Side-chain preferences of an antibody Fv against a bacterial Nif11 domain-containing protein

A helical surface that mixes acidic, basic and nonpolar side chains poses a chemical problem: a binder must cover the nonpolar parts without leaving nearby charges cut off from both water and partners. The target here, a bacterial Nif11 domain-containing protein, presented such a site to an antibody Fv. All complexes were modelled, and every binding outcome was a prediction drawn from them, not a measurement.

Target sequence: MAREGSGGLLPEGESLRRALRWLDERAREAPNVDRAGAIAEAGRRFDLTPLEEEFLIRSWRSPGAAGG

Starting Fv: VH: EVQLVESGGGLVQPGGSLRLSCAASGFTFSSYFMNWVRQAPGKGLEWVGQIKSKSFGGTTHYAESVKGRFTISRDDSKNSLYLQMNSLKTEDTAVYYCAREDVQRPLGFDYWGQGTTVTVSS VL: DIVMTQTPLSLSVTPGQPASISCKSSQSLLDIYGINLLNWVLQKPGQSPQRLIYEASNRDSGVPDRFSGSGSGTDFTLKISRVEAEDVGVYYCMQYFFGYTFGQGTKLEIK

This is the structural model for those sequences.
């Protein structure tokens, strides 16, 4: 169960770490991945809280994107 | 060519209701998160709320000051964003702007409408 | 909530002179890639707001190069190297690290 952050705005938890690993792996396997679609799927797959999903929306960078 | 046009503002008494609309054109509306931002007379900008794109479930998020009183909705087939405002208070008096954020490049609001004025006064 | 504090709240500048506006956030706006999730927004008199600077230092399309953004973490600065009459208005910093919060605004006037 996801919970809202206590004492901070950054999300914590294993679900977010697993989502990040899954997203990175998916981006390597599918070079033309739709970023927004992948993040939305990660949110469903790992039961991310709104805070965790918002963090991904803002912060996840595909390994093959943005030159670096 | 991008346009966001707000409408529906007016004078309303405290406790009343009002529905604002934002008509979008010149871009793929369904590819954007949509936001309402307001500005009280002589004051700064205050974010009111957001509705996510369909790809993110169309979920809504609100500032604490309006939660439970305001409802954001969108109709992608009509390229339209709405704000239903209930139980209005005098502190809701403001110009209301709609603003878009690209879901693929979420760098804040890259385009704003011209605003519609809501006055809550007895 | 992330609180954004701007100084000064009002600035009166002789045309051609520089201007500098400070913005401080109550917590770091750096994401995990070291990118600052802070924008500068201008509202000219009688107009709606417009984005000037994104990710702290990147000018939006059409923004003159006399505008520059700098800073990182919690401390950010907008500079105008030579103020022109068309630069009058209210400047806001805005964080989008989590939610959206604006500074109080800095009103720039020509004297």
């Amino acid at each position: 169960m996801a919970r809202e952050g206590s004492g901070g705005l950054l999300p914590e938890g294993e679900s977010l770490r697993r989502a990040l690993r899954w997203l990175d792996e998916r981006a390597r396997e599918a070079p033309n991945v739709d970023r927004a679609g992948a993040i939305a799927e990660a949110g469903r797959r790992f039961d991310l809280t709104p805070l965790e999903e918002e963090f991904l929306i803002r912060s996840w960078r595909s390994p093959g994107a943005a030159g670096g | 060519e991008v346009q966001l046009v707000e409408s529906g503002g007016g004078l309303v008494q405290p406790g009343g209701s009002l529905r604002l609309s934002c008509a979008a054109s010149g871009f793929t509306f369904s590819s954007y998160f949509m936001n309402w931002v307001r500005q009280a007379p002589g004051k700064g900008l205050e974010w009111v709320g957001q509705i996510k794109s369909k790809s993110f479930g169309g979920t809504t998020h609100y500032a604490e000051s309006v939660k439970g009183r305001f409802t954001i909705s969108r109709d992608d087939s009509k390229n339209s964003l709405y704000l239903q405002m209930n139980s209005l208070k005098t502190e809701d008096t403001a110009v209301y702007y709609c603003a878009r954020e690209d879901v693929q490049r979420p760098l804040g609001f890259d385009y704003w409408g011209q605003g519609t004025t809501v006055t809550v006064s007895s | 909530d992330i609180v954004m504090t701007q100084t000064p709240l009002s600035l009166s500048v002789t045309p051609g002179q520089p201007a500098s506006i400070s913005c401080k956030s109550s917590q770091s706006l750096l994401d995990i890639y070291g990118i600052n999730l802070l924008n500068w927004v201008l509202q000219k008199p009688g107009q709606s707001p417009q984005r000037l600077i994104y990710e702290a230092s990147n000018r939006d399309s059409g923004v003159p190069d006399r505008f520059s953004g700098s800073g990182s973490g919690t401390d950010f600065t907008l500079k105008i190297s030579r103020v022109e009459a068309e630069d009058v208005g209210v400047y806001y910093c805005m964080q989008y690290f989590f939610g959206y919060t604006f500074g109080q605004g800095t009103k720039l006037e020509i004297k």

Binder residues carry the prefix H: or L: for the heavy or light chain, and target residues have none. Numbering is sequential along each chain. Each variant was compared with the parent sequence, meaning the best design up to that point.

The first variant carried H:Q104I in CDR-H3, where the glutamine lay against A36 and hydrogen-bonded to D34 and the A36 backbone. The mutation was predicted to diminish binding. The complex could not be modelled reliably, but isoleucine cannot form those hydrogen bonds, which probably explained the loss.

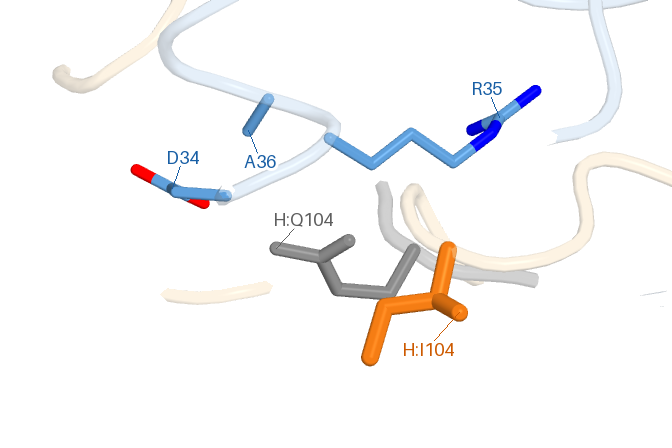
H:Q104I beside D34, R35 and A36, with the old side chain gray, the new one orange and target residues blue. Here and below, any dashes link polar atoms that lie close in one sampled model; the discussion ignores those that don't recur across predictions.

In CDR-L1, L:L37D replaced a leucine that rested against R58. The modelled interaction got weaker, and no dependable binding geometry emerged. Although aspartate can pair with arginine, this position appeared to be better served by nonpolar contact with the long arginine side chain.

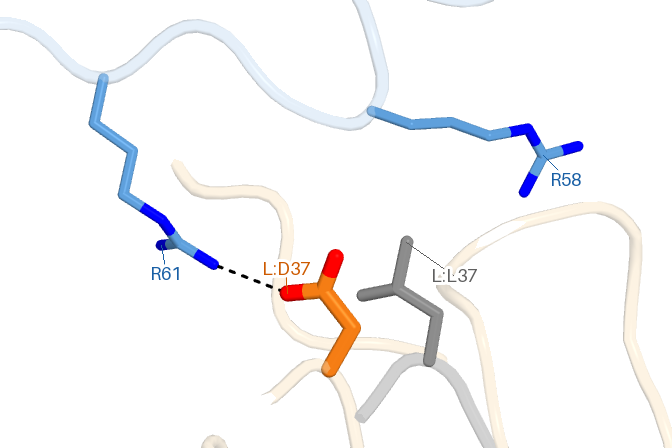
L:L37D with target residues R58 and R61.

H:F33M exchanged the CDR-H1 phenylalanine touching I57 for methionine. This was predicted to diminish binding. The variant's placement was uncertain, though a flexible chain plausibly offered I57 a poorer surface than a flat, rigid ring.

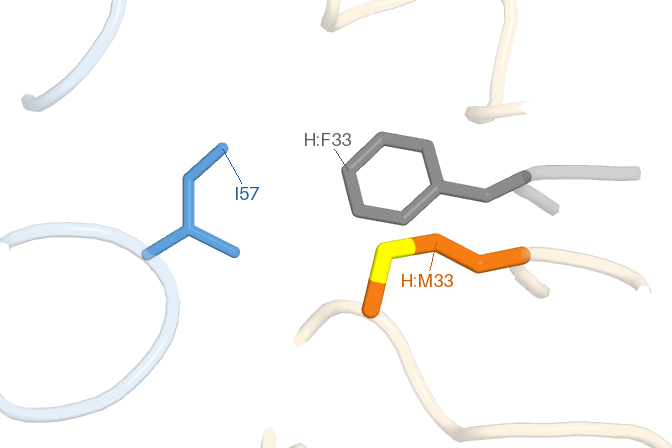
H:F33M next to target residue I57.

L:D31N altered a CDR-L1 aspartate that only grazed R58, S59 and R61. The modelled interaction got much stronger, and the variant became the parent sequence. The asparagine settled against S59 and the L:G99 backbone gained a hydrogen bond to R58, while H:E101 lost its salt bridge to R58 and H:P106 lost its contacts with I57 and R58. A neutral amide may have been easier to bury beside S59 than a carboxylate that paired well with neither arginine.

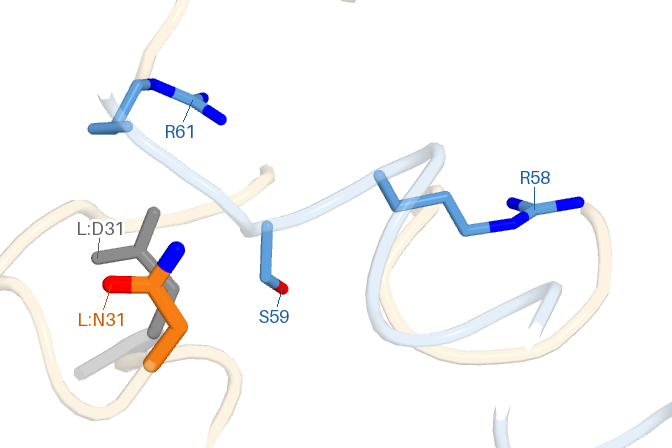
L:D31N among target residues R58, S59 and R61.

H:K52R lengthened a basic CDR-H2 residue that had formed a salt bridge with E54. It was predicted to diminish binding. The arginine paired with E53 and E54, touched P50 and hydrogen-bonded to its backbone, but the Fv shifted, regaining the H:E101 salt bridge and losing the bond from L:G99 to R58. The rearrangement may have cost more than the added contacts supplied.

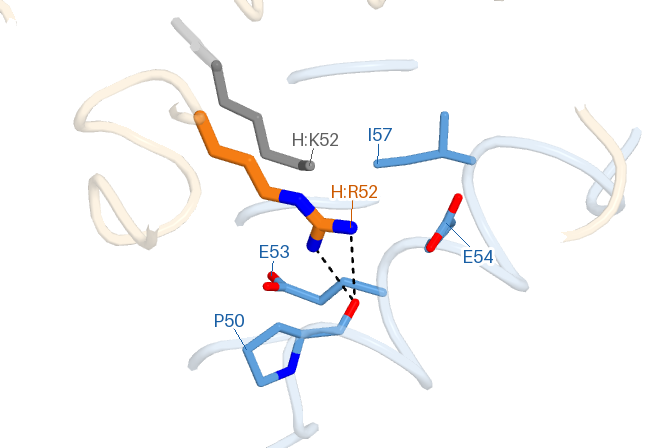
H:K52R with target residues P50, E53, E54 and I57.

In CDR-L3, L:Y100F removed the hydroxyl from a tyrosine that both lay against R58 and hydrogen-bonded to it. The mutation was predicted to boost binding and joined L:D31N in the parent sequence. The ring stayed on R58, H:E101 recovered its salt bridge to that residue, and the H:S55 backbone gained a hydrogen bond to R44. Removing the hydroxyl possibly freed R58 to engage a charged partner.

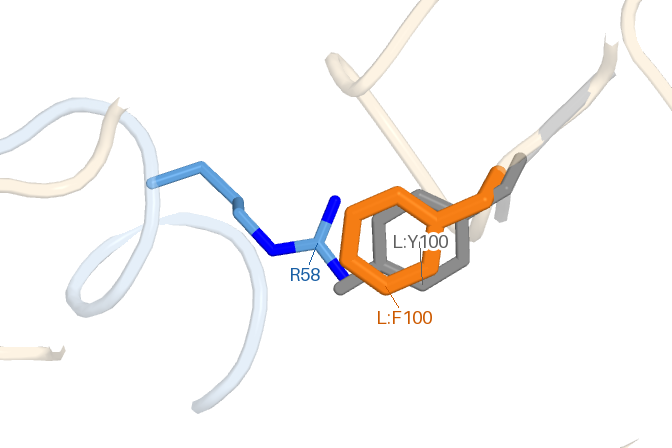
L:Y100F beside target residue R58.

H:K52R was then tried in this new parent sequence, where the lysine made only glancing contact with E53 and I57. The modelled interaction was essentially unchanged, and lysine was retained. The arginine formed a salt bridge with E53, and L:Q27 hydrogen-bonded to the backbone of target residue L9. In neither background did extra ion pairing bring a gain, perhaps because pairing charges also requires stripping water from them.

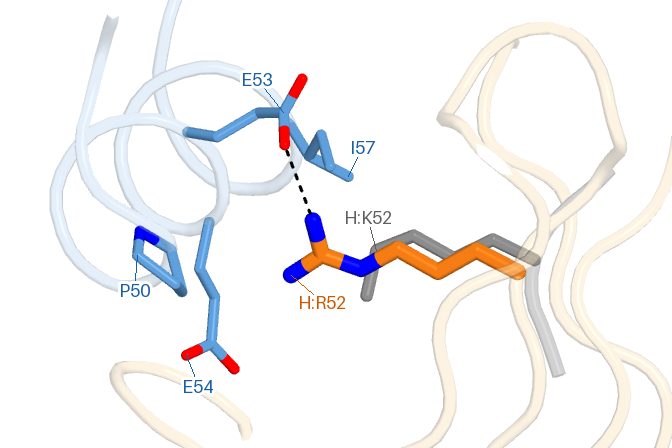
H:K52R in the later background, with target residues P50, E53, E54 and I57.

H:F56E put a carboxylate in place of the CDR-H2 ring that covered A36, I39, A40, E53 and I57. It was predicted to diminish binding sharply. No trustworthy arrangement of the complex was obtained, but a charge would be expected to suit this largely nonpolar patch poorly and might also repel E53.

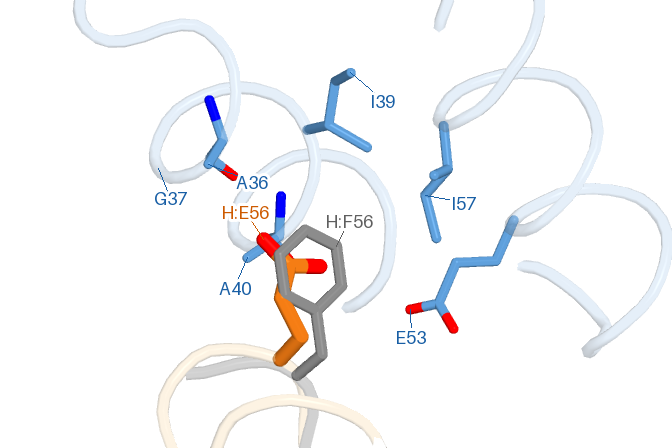
H:F56E laid onto the earlier design's pose, with target residues A36, G37, I39, A40, E53 and I57.

H:P106A changed a CDR-H3 proline that by then rested on R35. The modelled interaction got weaker. The alanine backbone hydrogen-bonded to R61, but the links from H:S55 to R44 and from H:E101 to R58 disappeared, as did a hydrogen bond that L:N31 made to S59 in the parent sequence. Such scattered losses suggested that the rigid proline helped to hold the loop in a useful shape.

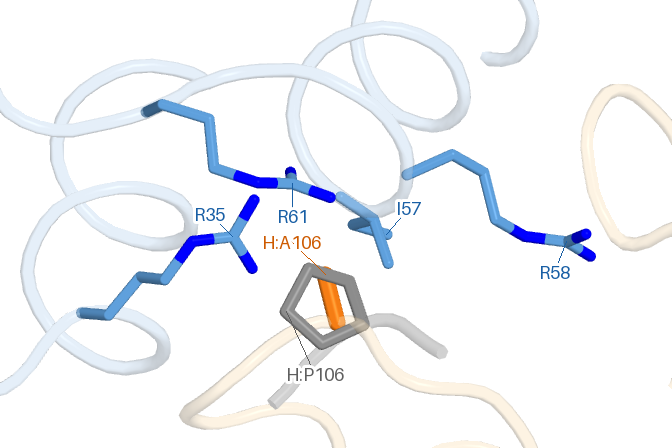
H:P106A with target residues R35, I57, R58 and R61.

H:F33L substituted a branched aliphatic side chain for the ring contacting I57. A large drop in binding was predicted. Leucine still reached I57, but the Fv moved, and H:Q104 lost its hydrogen bonds to D34 and the R35 backbone. Together with the methionine variant, this implied that the ring's shape mattered beyond its hydrophobicity.

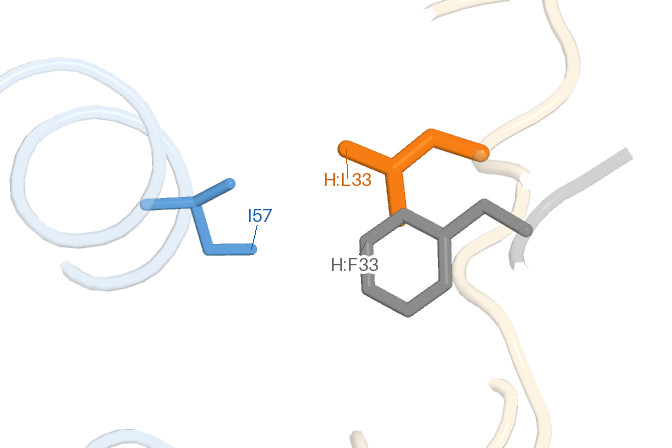
H:F33L next to target residue I57.

L:N31I replaced the CDR-L1 asparagine that touched and hydrogen-bonded to S59. The modelled interaction became much weaker. Isoleucine lay against F55 and S59 without the hydrogen bond, and in the shifted complex H:V103 left A36 and H:Q104 left D34. Considering aspartate, asparagine and isoleucine together, the position seemed to prefer a polar but uncharged group.

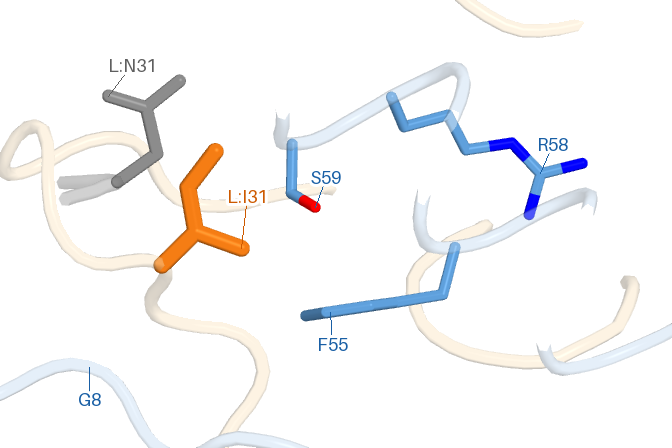
L:N31I with target residues G8, F55, R58 and S59.

In the same loop, L:Y33K exchanged a tyrosine spanning S59, W60 and R61 for lysine. This was predicted to diminish binding greatly, and the binding geometry was left unresolved. Lysine probably could not replace the broad aromatic face, and it would have brought a positive charge near R61.

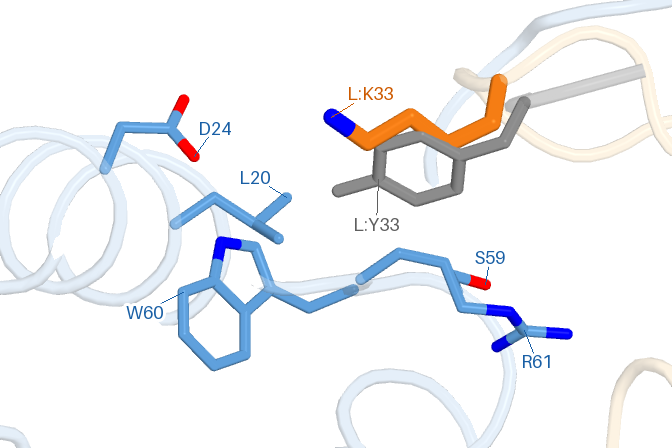
L:Y33K with target residues L20, D24, S59, W60 and R61.

H:F56Y added a hydroxyl to the ring seated on A36, I39, A40, E53 and I57. The modelled interaction got far weaker. The tyrosine kept A36 and I57 and hydrogen-bonded to R35, but it left the rest of the patch as the Fv shifted, and CDR-H3 lost contacts with D34 and A36. As with glutamate, the likely difficulty was accommodating a polar group on a mostly nonpolar surface.

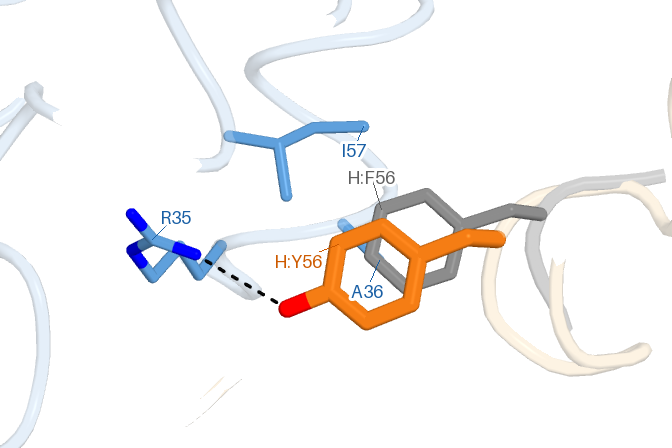
H:F56Y with target residues R35, A36 and I57, the old binder laid onto the new pose.

L:G99P altered a CDR-L3 glycine whose backbone hydrogen-bonded to E54 and R58. The mutation was predicted to diminish binding severely. Proline made no lasting contact with the target, and the repositioned Fv gained contact with P63 while L:Y33, L:I35 and L:E55 all released R61. Proline lacks an amide hydrogen and cannot adopt many conformations open to glycine, either of which could have disrupted the loop.

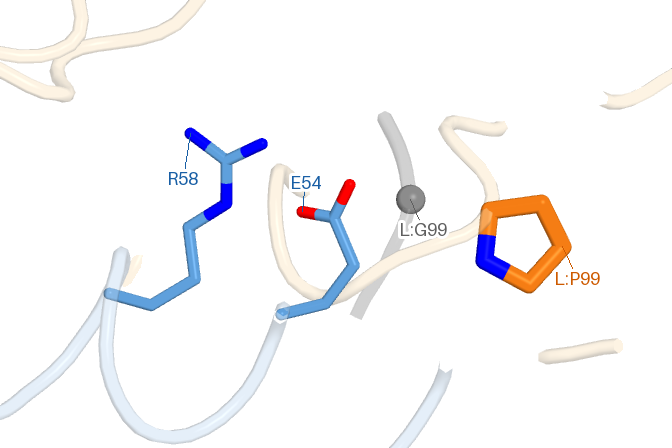
L:G99P beside target residues E54 and R58.

H:S55L enlarged a CDR-H2 serine that hydrogen-bonded to R44 through its backbone. It was predicted to boost binding and was kept. The leucine gave up that bond and lay across A36 and A40, probably extending the nonpolar cover provided by the adjacent H:F56.

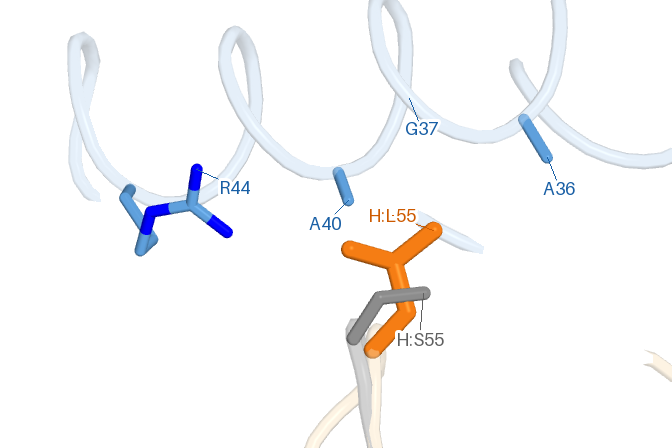
H:S55L with target residues A36, G37, A40 and R44.

The best design overall combined L:D31N, L:Y100F and H:S55L. Its interface was modelled with confidence, and its predicted binding was far stronger than that of the starting Fv.

Final Fv: VH: EVQLVESGGGLVQPGGSLRLSCAASGFTFSSYFMNWVRQAPGKGLEWVGQIKSKLFGGTTHYAESVKGRFTISRDDSKNSLYLQMNSLKTEDTAVYYCAREDVQRPLGFDYWGQGTTVTVSS VL: DIVMTQTPLSLSVTPGQPASISCKSSQSLLNIYGINLLNWVLQKPGQSPQRLIYEASNRDSGVPDRFSGSGSGTDFTLKISRVEAEDVGVYYCMQYFFGFTFGQGTKLEIK

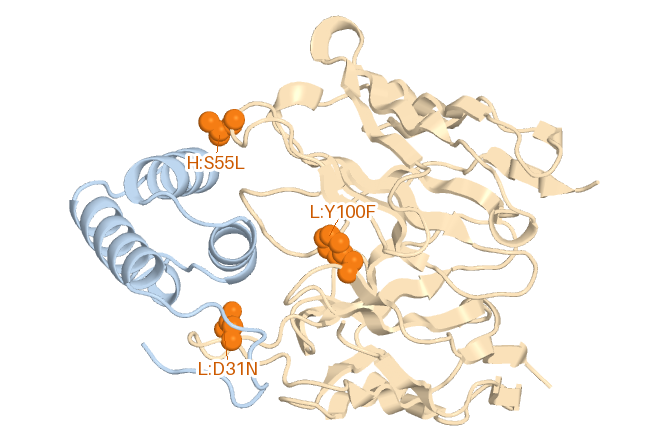
The whole final complex, with the target pale blue, the binder pale orange and side chains that differ from the start as orange spheres.

Taken together, the predictions favored nonpolar cover for A36, I39, A40 and I57, supplied by H:F33, H:L55 and H:F56. Around R58 they favored nonpolar side chains at L:L37 and L:F100, with polar partners provided by H:E101 and the backbones of L:Y96 and L:G99. The flanks were best served by neutral amides at H:Q104 and L:N31, an aromatic face at L:Y33 and proline at H:P106. They argued against polar groups at H:F56, aliphatic replacements for H:F33, isoleucine in place of either amide and proline in place of L:G99. They also gave no support to adding charge simply because the target is charged: aspartate near its arginines fared worse than neutral residues, and arginine offered no advantage over H:K52.